The starting design is a 124-residue nanobody set against a mostly helical surface of an ImmA/IrrE family metallo-endopeptidase from Actinomycetes. All structures and binding effects described here are computed, not measured.

Target sequence: MAAKIVDGVIFICASLTQAARRSALGHELEHIDRGSEHDIPDSWFRRKEEQAVDIIAARKLIELDDLVEALTWTRGLPDRECAWELWTDVHTLTVRIAHLTPDERRYLSNELERRQL

Starting nanobody: QVQLQESGGGLVQPGGSLRLSCAASGFFVYARLVSWVRQAPGEGREWVSGIGPDDGGTDYADSVKGRFTIARDNVKNTLYLLMDSLKSDDTAVYYCAKGGIFERTIDLDYFRSWGQGTQVTVSS

Predicted structure:
């Protein structure tokens, strides 16, 4: 368990890397912002809420221009090293890329092409 | 989309205090270098104070050291500037600004997003 909220206090696993802690904190802060820090009994609703939190937190953690720079470093590969350059984990990077808007996707493609990638 | 909204400015006498707030949306204030920058009438923008990402430290321009305190509230996603012992030279529009993940300097050209500013006037 990377993180949890107990009585309004965010607990983060002490063994996490700094990048994993940053990602876990953002996820829990998004739960607080959405009012969903409490456990949801129905697993379908819980899964939908976790998905929404993941998407929004990933957008707040990974700005599009930073994503362009990190992918430039990794020559277009959204791998573990790309996530490390962004001070986040692979899961957050994967979510960010999977949920690029059409405008963001166009911007990213154009920037990578301009850099011959 | 990133938005920054400053508030808390006003008219104050020399020696007085003000607290500025910058409400942020679209990013987490803990995850970026965020700063206060001011612009006095007829002058360029001057970096005032910044707070680094995560457990990163605070830093201050020499002109405000010991009088101003920068802070953030991660739950409210808000940056603060507590200004004490205000002088007429502190009269300016105060802006909140943020850099990207790779920003490591207070060079104003590297700040990606700026608020609209809040006026602070220190009059004798």
């Amino acid at each position: 368990m990377a993180a949890k909220i107990v009585d309004g206090v965010i607990f983060i696993c002490a063994s996490l890397t700094q990048a994993a802690r940053r990602s876990a904190l953002g996820h829990e802060l998004e739960h607080i912002d959405r009012g969903s820090e409490h456990d949801i009994p129905d697993s379908w609703f819980r899964r939908k809420e976790e998905q929404a939190v993941d998407i929004i937190a990933a957008r707040k953690l990974i700005e599009l221009d930073d994503l362009v720079e990190a992918l430039t470093w990794t020559r277009g590969l959204p791998d573990r090293e790309c996530a490390w350059e962004l001070w986040t984990d692979v899961h957050t990077l994967t979510v960010r890329i999977a949920h690029l808007t059409p405008d963001e996707r166009r911007y990213l493609s154009n920037e990578l092409e301009r850099r011959q990638l | 989309q990133v938005q920054l909204q400053e508030s808390g400015g006003g008219l104050v006498q020399p020696g007085g205090s003000l607290r500025l707030s910058c409400a942020a949306s679209g990013f987490f204030v803990y995850a970026r270098l965020v700063s206060w920058v001011r612009q006095a009438p007829g002058e360029g923008r001057e970096w005032v104070s910044g707070i680094g990402p995560d457990d990163g430290g605070t830093d201050y321009a020499d002109s405000v050291k010991g009088r101003f305190t920068i802070a953030r509230d991660n739950v409210k996603n808000t940056l603060y500037l507590l200004m004490d012992s205000l002088k007429s030279d502190d009269t300016a529009v105060y802006y909140c600004a943020k850099g990207g993940i790779f920003e490591r300097t207070i060079d104003l050209d590297y700040f990606r997003s700026w608020g609209q500013g809040t006026q602070v006037t220190v009059s004798s």

Numbering runs sequentially along each chain and follows no antibody scheme. In the binder's CDR1, F28 rests against target G26, L29, A57, K60 and L61, while Y30 lies along the helix from R22 to L29. Binder R32, K98 and R112 form salt bridges with an acidic patch, target E63 and D66. In CDR3, I101 lies against target D66, L86 and W87 and hydrogen bonds to D66 through its backbone.

## Mutant 1: position 101

Changing I to L at position 101 leaves predicted affinity about the same. Leucine loses contact with target W87 but keeps the backbone hydrogen bond to D66, and binder R32 gains a salt bridge to target E63. The starting design remains the current lead.

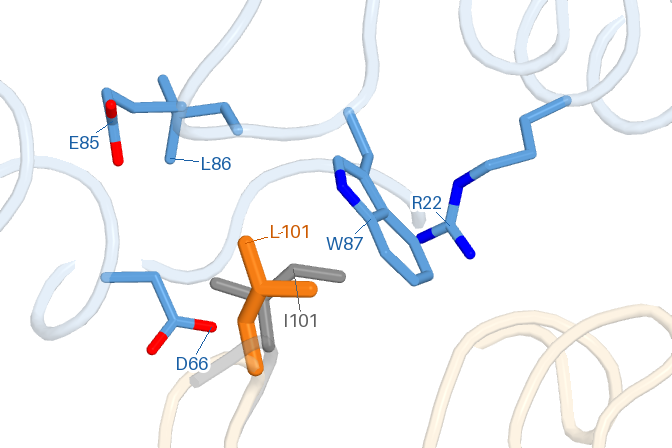
I to L at position 101, with the old side chain gray, the new one orange, and target residues including D66, L86 and W87 blue. Dashes in these pictures mark polar contacts in a single prediction; the description keeps to bonds found in a majority of the models.

## Mutant 2: position 103

With E to T at position 103, the nanobody ranks better and becomes the current lead. Neither side chain at this CDR3 position makes a lasting target contact, so contacts do not explain the gain.

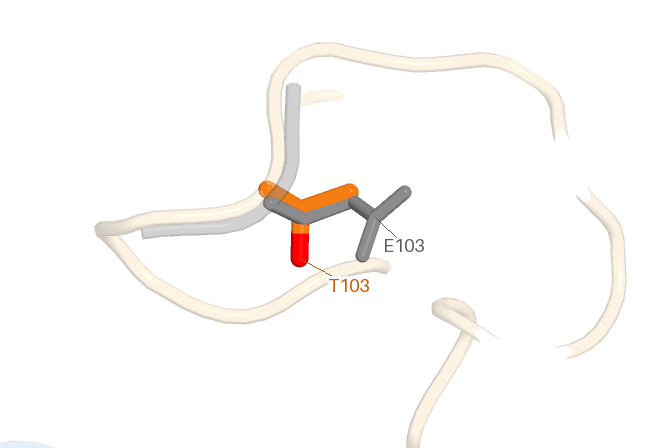
E to T at position 103, with no target residue near enough to be drawn.

## Mutant 3: positions 26 and 99

Combining G to S at position 26 with G to R at position 99 is strongly disfavored by the calculation. Binder G26 only grazes target R59 and K60, and binder G99 grazes E63. The mutant cannot be placed reliably. Either glycine may allow a loop shape or close approach that a side chain prevents.

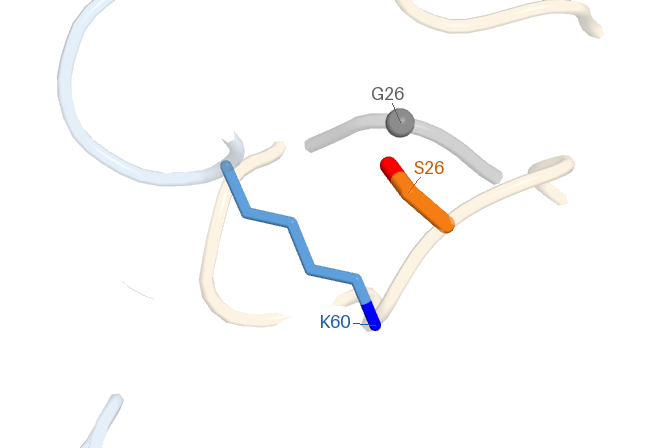
G to S at position 26 near target K60, overlaid on the earlier design's pose.

## Mutant 4: positions 52 and 54

With G to R at position 52 and D to N at position 54, both in CDR2, predicted affinity increases. Binder D54 has a salt bridge to target R22 and a hydrogen bond to Q18. Neutral N54 instead hydrogen bonds to R22 and rests against target W87, which binder P53 now also meets. R52 has no persistent target partner, though it may reshape the loop. The two effects are not separated, and both mutations enter the current lead.

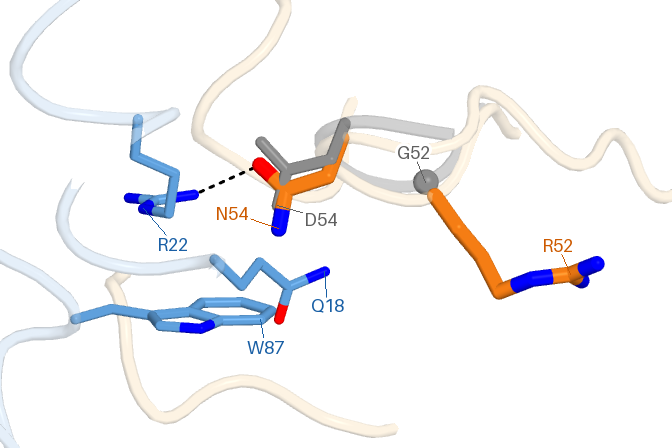
G to R at position 52 and D to N at position 54, with target Q18, R22 and W87.

## Mutant 5: position 27

The mutation F to L at position 27 is predicted to bind far worse, and yields no dependable pose. This CDR1 phenylalanine only brushes target K60 and E63, so its ring may serve mainly to support the loop that presents binder F28 and Y30.

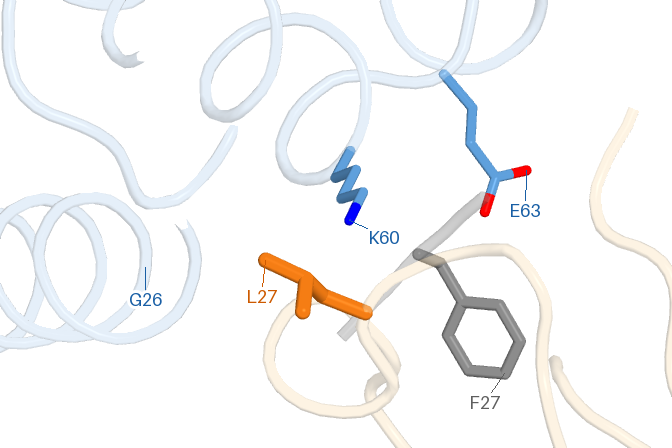
F to L at position 27, overlaid on the earlier pose beside target G26, K60 and E63.

## Mutant 6: positions 54 and 111

Pairing N to D at position 54 with F to L at position 111 is favored by the calculation. The restored aspartate stays against target W87, gives up the contacts with R22 and hydrogen bonds to Q18 through its backbone. Neither residue at CDR3 position 111 steadily engages the target, and the source of the gain is unclear. The current lead now carries R52, T103 and L111, with D54 as at the start.

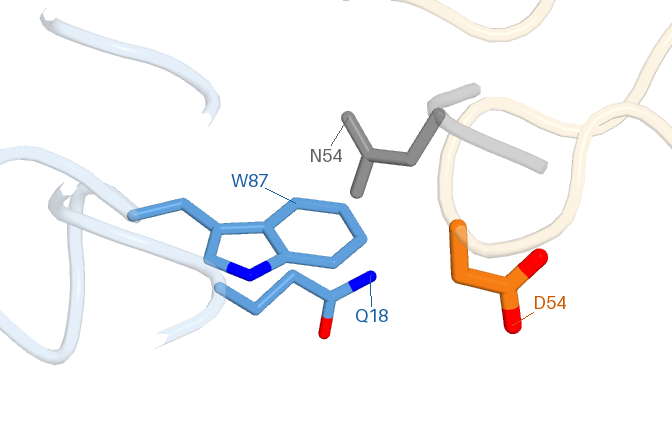
N to D at position 54 with target Q18 and W87, the old binder overlaid on the new pose.

## Mutant 7: positions 31 and 101

A mutant with A to S at position 31 and I to W at position 101 ranks far worse. Serine preserves alanine's backbone hydrogen bond to target R22. Tryptophan bonds to the backbone of target E85, but loses the hydrogen bond to D66 and the contact with W87, while binder F102 parts from E85. The bulky ring plausibly displaces CDR3, although serine may share the cost.

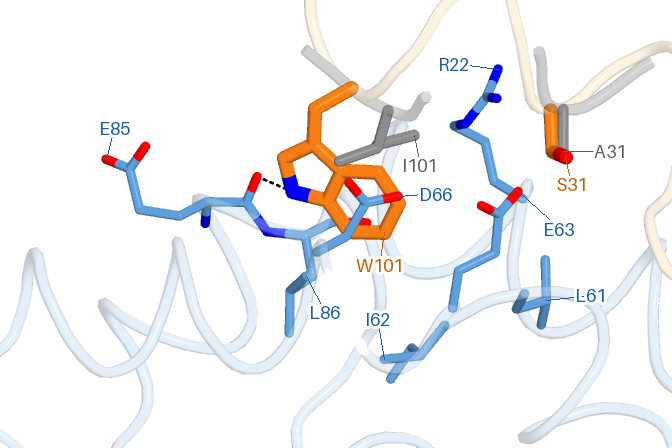
A to S at position 31 and I to W at position 101, with target R22, D66, E85 and L86.

## Mutant 8: positions 27 and 32

With F to Y at position 27 and R to E at position 32, predicted affinity decreases sharply. In the current lead, R32 pairs with target E63 and D66 and hydrogen bonds to the L61 backbone, despite lying near the like charge of target R22. Glutamate would probably be repelled by those acids, but the mutant's placement is uncertain and the tyrosine may also contribute.

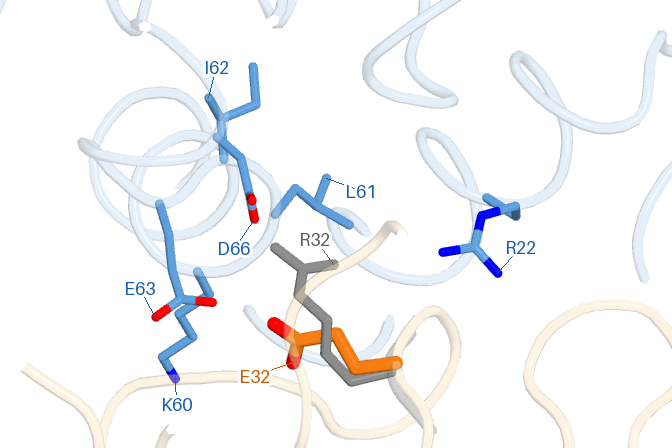
R to E at position 32, overlaid on the earlier pose near target R22, L61, E63 and D66.

## Mutant 9: positions 32 and 112

Together, R to N at position 32 and R to Y at position 112 give much weaker predicted binding. Each arginine forms salt bridges with target E63 and D66, whereas N32 holds no stable contact and Y112 only skims the pair. Framework N74 of the binder also leaves target L29. Lost charge complementarity is the likely cause, though each mutation's share is unknown.

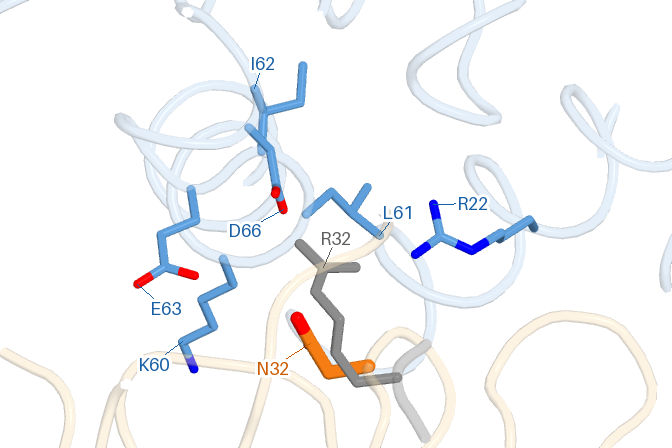
R to N at position 32, with target R22, L61, E63 and D66.

## Mutant 10: positions 101 and 107

Introducing I to V at position 101 and D to S at position 107 leaves the ranking essentially unchanged. The shorter valine no longer reaches target W87 but retains D66, L86 and the backbone hydrogen bond. CDR3 position 107 has no consistent target contact in either form. Neither mutation is kept.

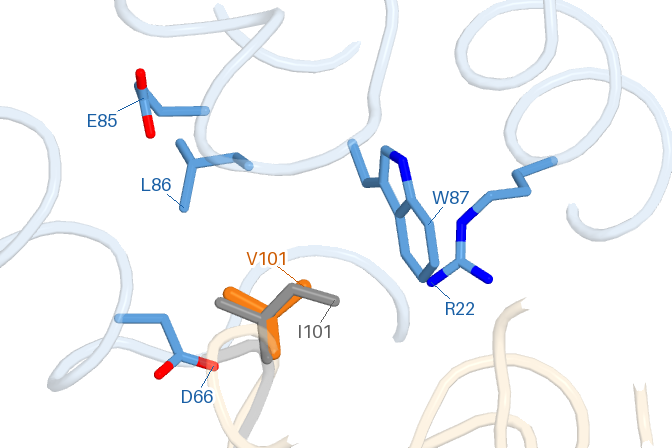
I to V at position 101, with target D66, L86 and W87.

## Mutant 11: position 101

Made in the current lead, I to L at position 101 ranks worse. Leucine again loses target W87, but now the backbone hydrogen bond to D66 goes too. Binder F102 separates from target D66 and E69, and binder D54 loses its bond to Q18. A mutation that is neutral in the starting design thus appears to depend on the surrounding loops.

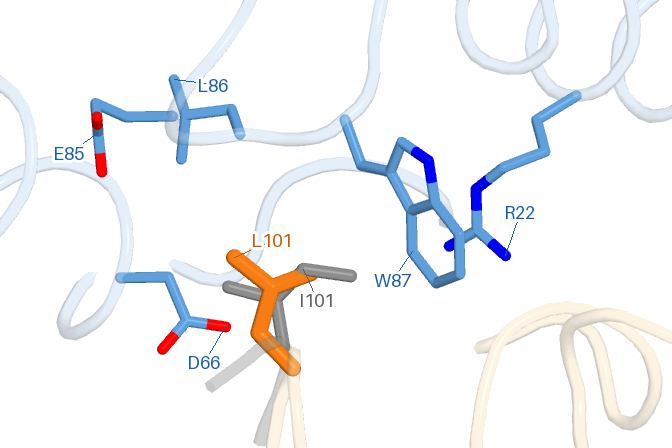
I to L at position 101, with target D66, E85, L86 and W87.

## Mutant 12: positions 54 and 101

The combination of D to G at position 54 and I to L at position 101 is predicted to bind worse. Glycine gives up target Q18 and W87, and leucine again lacks W87 and the bond to D66. Binder F102 loses target D66 and E69, and binder R112 loses its salt bridge to E63. The resemblance to mutant 11 suggests that leucine accounts for at least part of the decline.

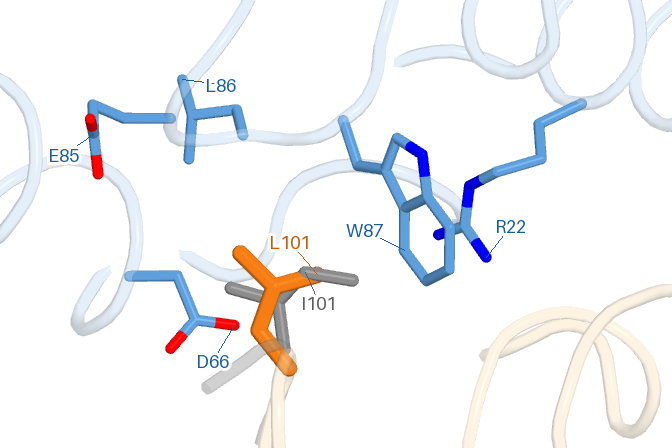
I to L at position 101, beside target R22, D66, L86 and W87.

## Mutant 13: position 101

After I to T at position 101, predicted affinity holds about level. Threonine keeps the backbone hydrogen bond to target D66 and adds one from its hydroxyl. This may offset the loss of its contact with target W87 and of the salt bridge from binder R32 to D66. The current lead retains isoleucine.

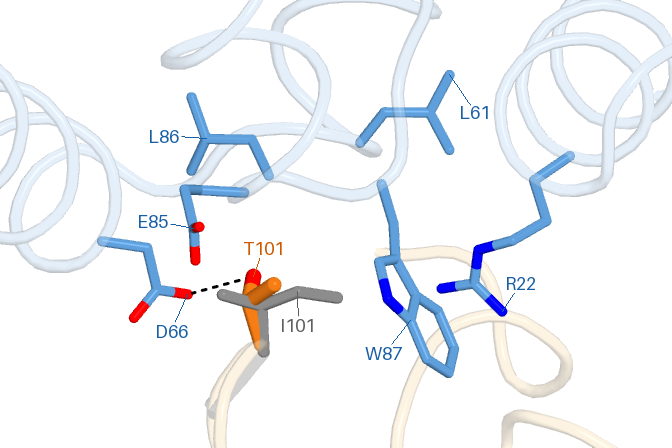
I to T at position 101, with target L61, D66, L86 and W87.

## Mutant 14: positions 28 and 104

With F to Y at position 28 and R to E at position 104, the design ranks far worse. Y28 keeps the phenylalanine's contacts and adds hydrogen bonds to target E30 and the G26 backbone. In CDR3, R104 leans on target W87, whereas E104 finds no regular partner. Binder P53 and D54 also leave W87, D54 trades target Q18 for R22, and binder V2 meets target E63. The penalty may come from disrupted packing around W87, from burying a polar hydroxyl, or from both.

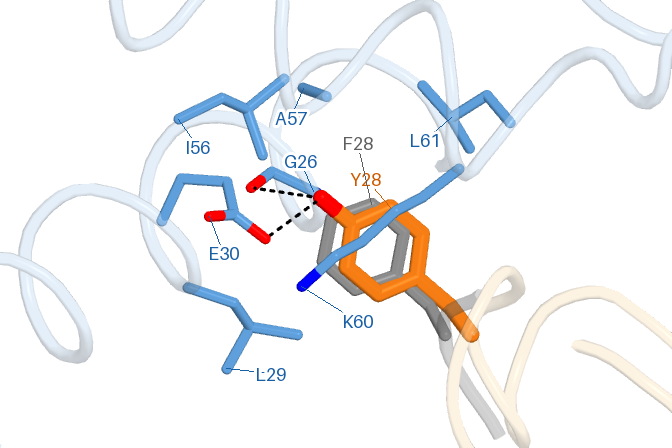
F to Y at position 28, with target G26, L29, E30, A57, K60 and L61.

## Mutant 15: positions 101 and 104

Joining I to F at position 101 with R to Y at position 104 is heavily disfavored by the calculation. Both original residues touch target W87, and the mutant has no trustworthy pose. Crowding by aromatic rings is plausible, as in mutant 7, but cannot be assigned to either position.

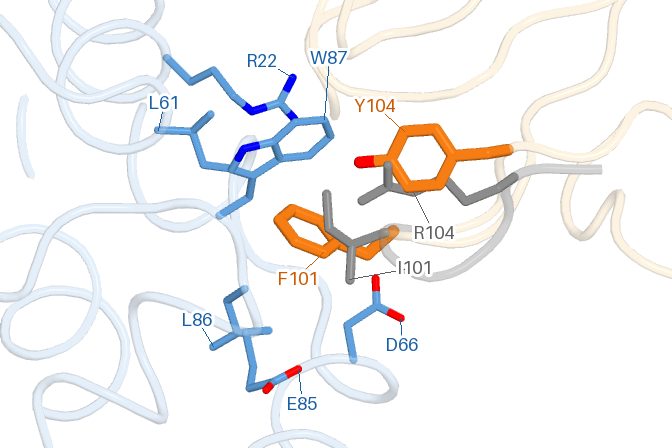
I to F at position 101 and R to Y at position 104, overlaid on the earlier pose near target D66, L86 and W87.

## The final design

Mutant 6 is the best of the series and ranks far better than the start, with a confidently predicted interface. It carries G to R at position 52, E to T at position 103 and F to L at position 111. None of these residues steadily contacts the target, so their influence is presumably indirect.

Final nanobody: QVQLQESGGGLVQPGGSLRLSCAASGFFVYARLVSWVRQAPGEGREWVSGIRPDDGGTDYADSVKGRFTIARDNVKNTLYLLMDSLKSDDTAVYYCAKGGIFTRTIDLDYLRSWGQGTQVTVSS

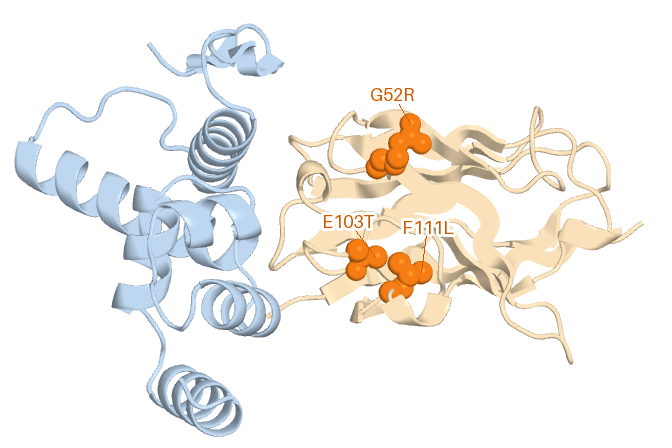
The final complex, with the target pale blue, the binder pale orange and side chains that differ from the start as orange spheres.

The predictions favor a binder with aromatic F28 and Y30 against the target helices around G26 and L29, and positive R32, K98 and R112 facing target E63 and D66. Binder P53, D54 and R104 gather around target W87, and F102 covers target D66, E69, A70 and E85. Position 101 suits a compact, beta-branched side chain such as isoleucine, valine or threonine, and every tolerated variant there keeps the backbone hydrogen bond to target D66.

The calculation disfavors leucine at binder position 27 and, in the final design, at 101. On the evidence of paired mutations only, it also argues against aromatic rings at 101, tyrosine at 28, and replacing the binder's glycines at 26 and 99 or its arginines at 32, 104 and 112.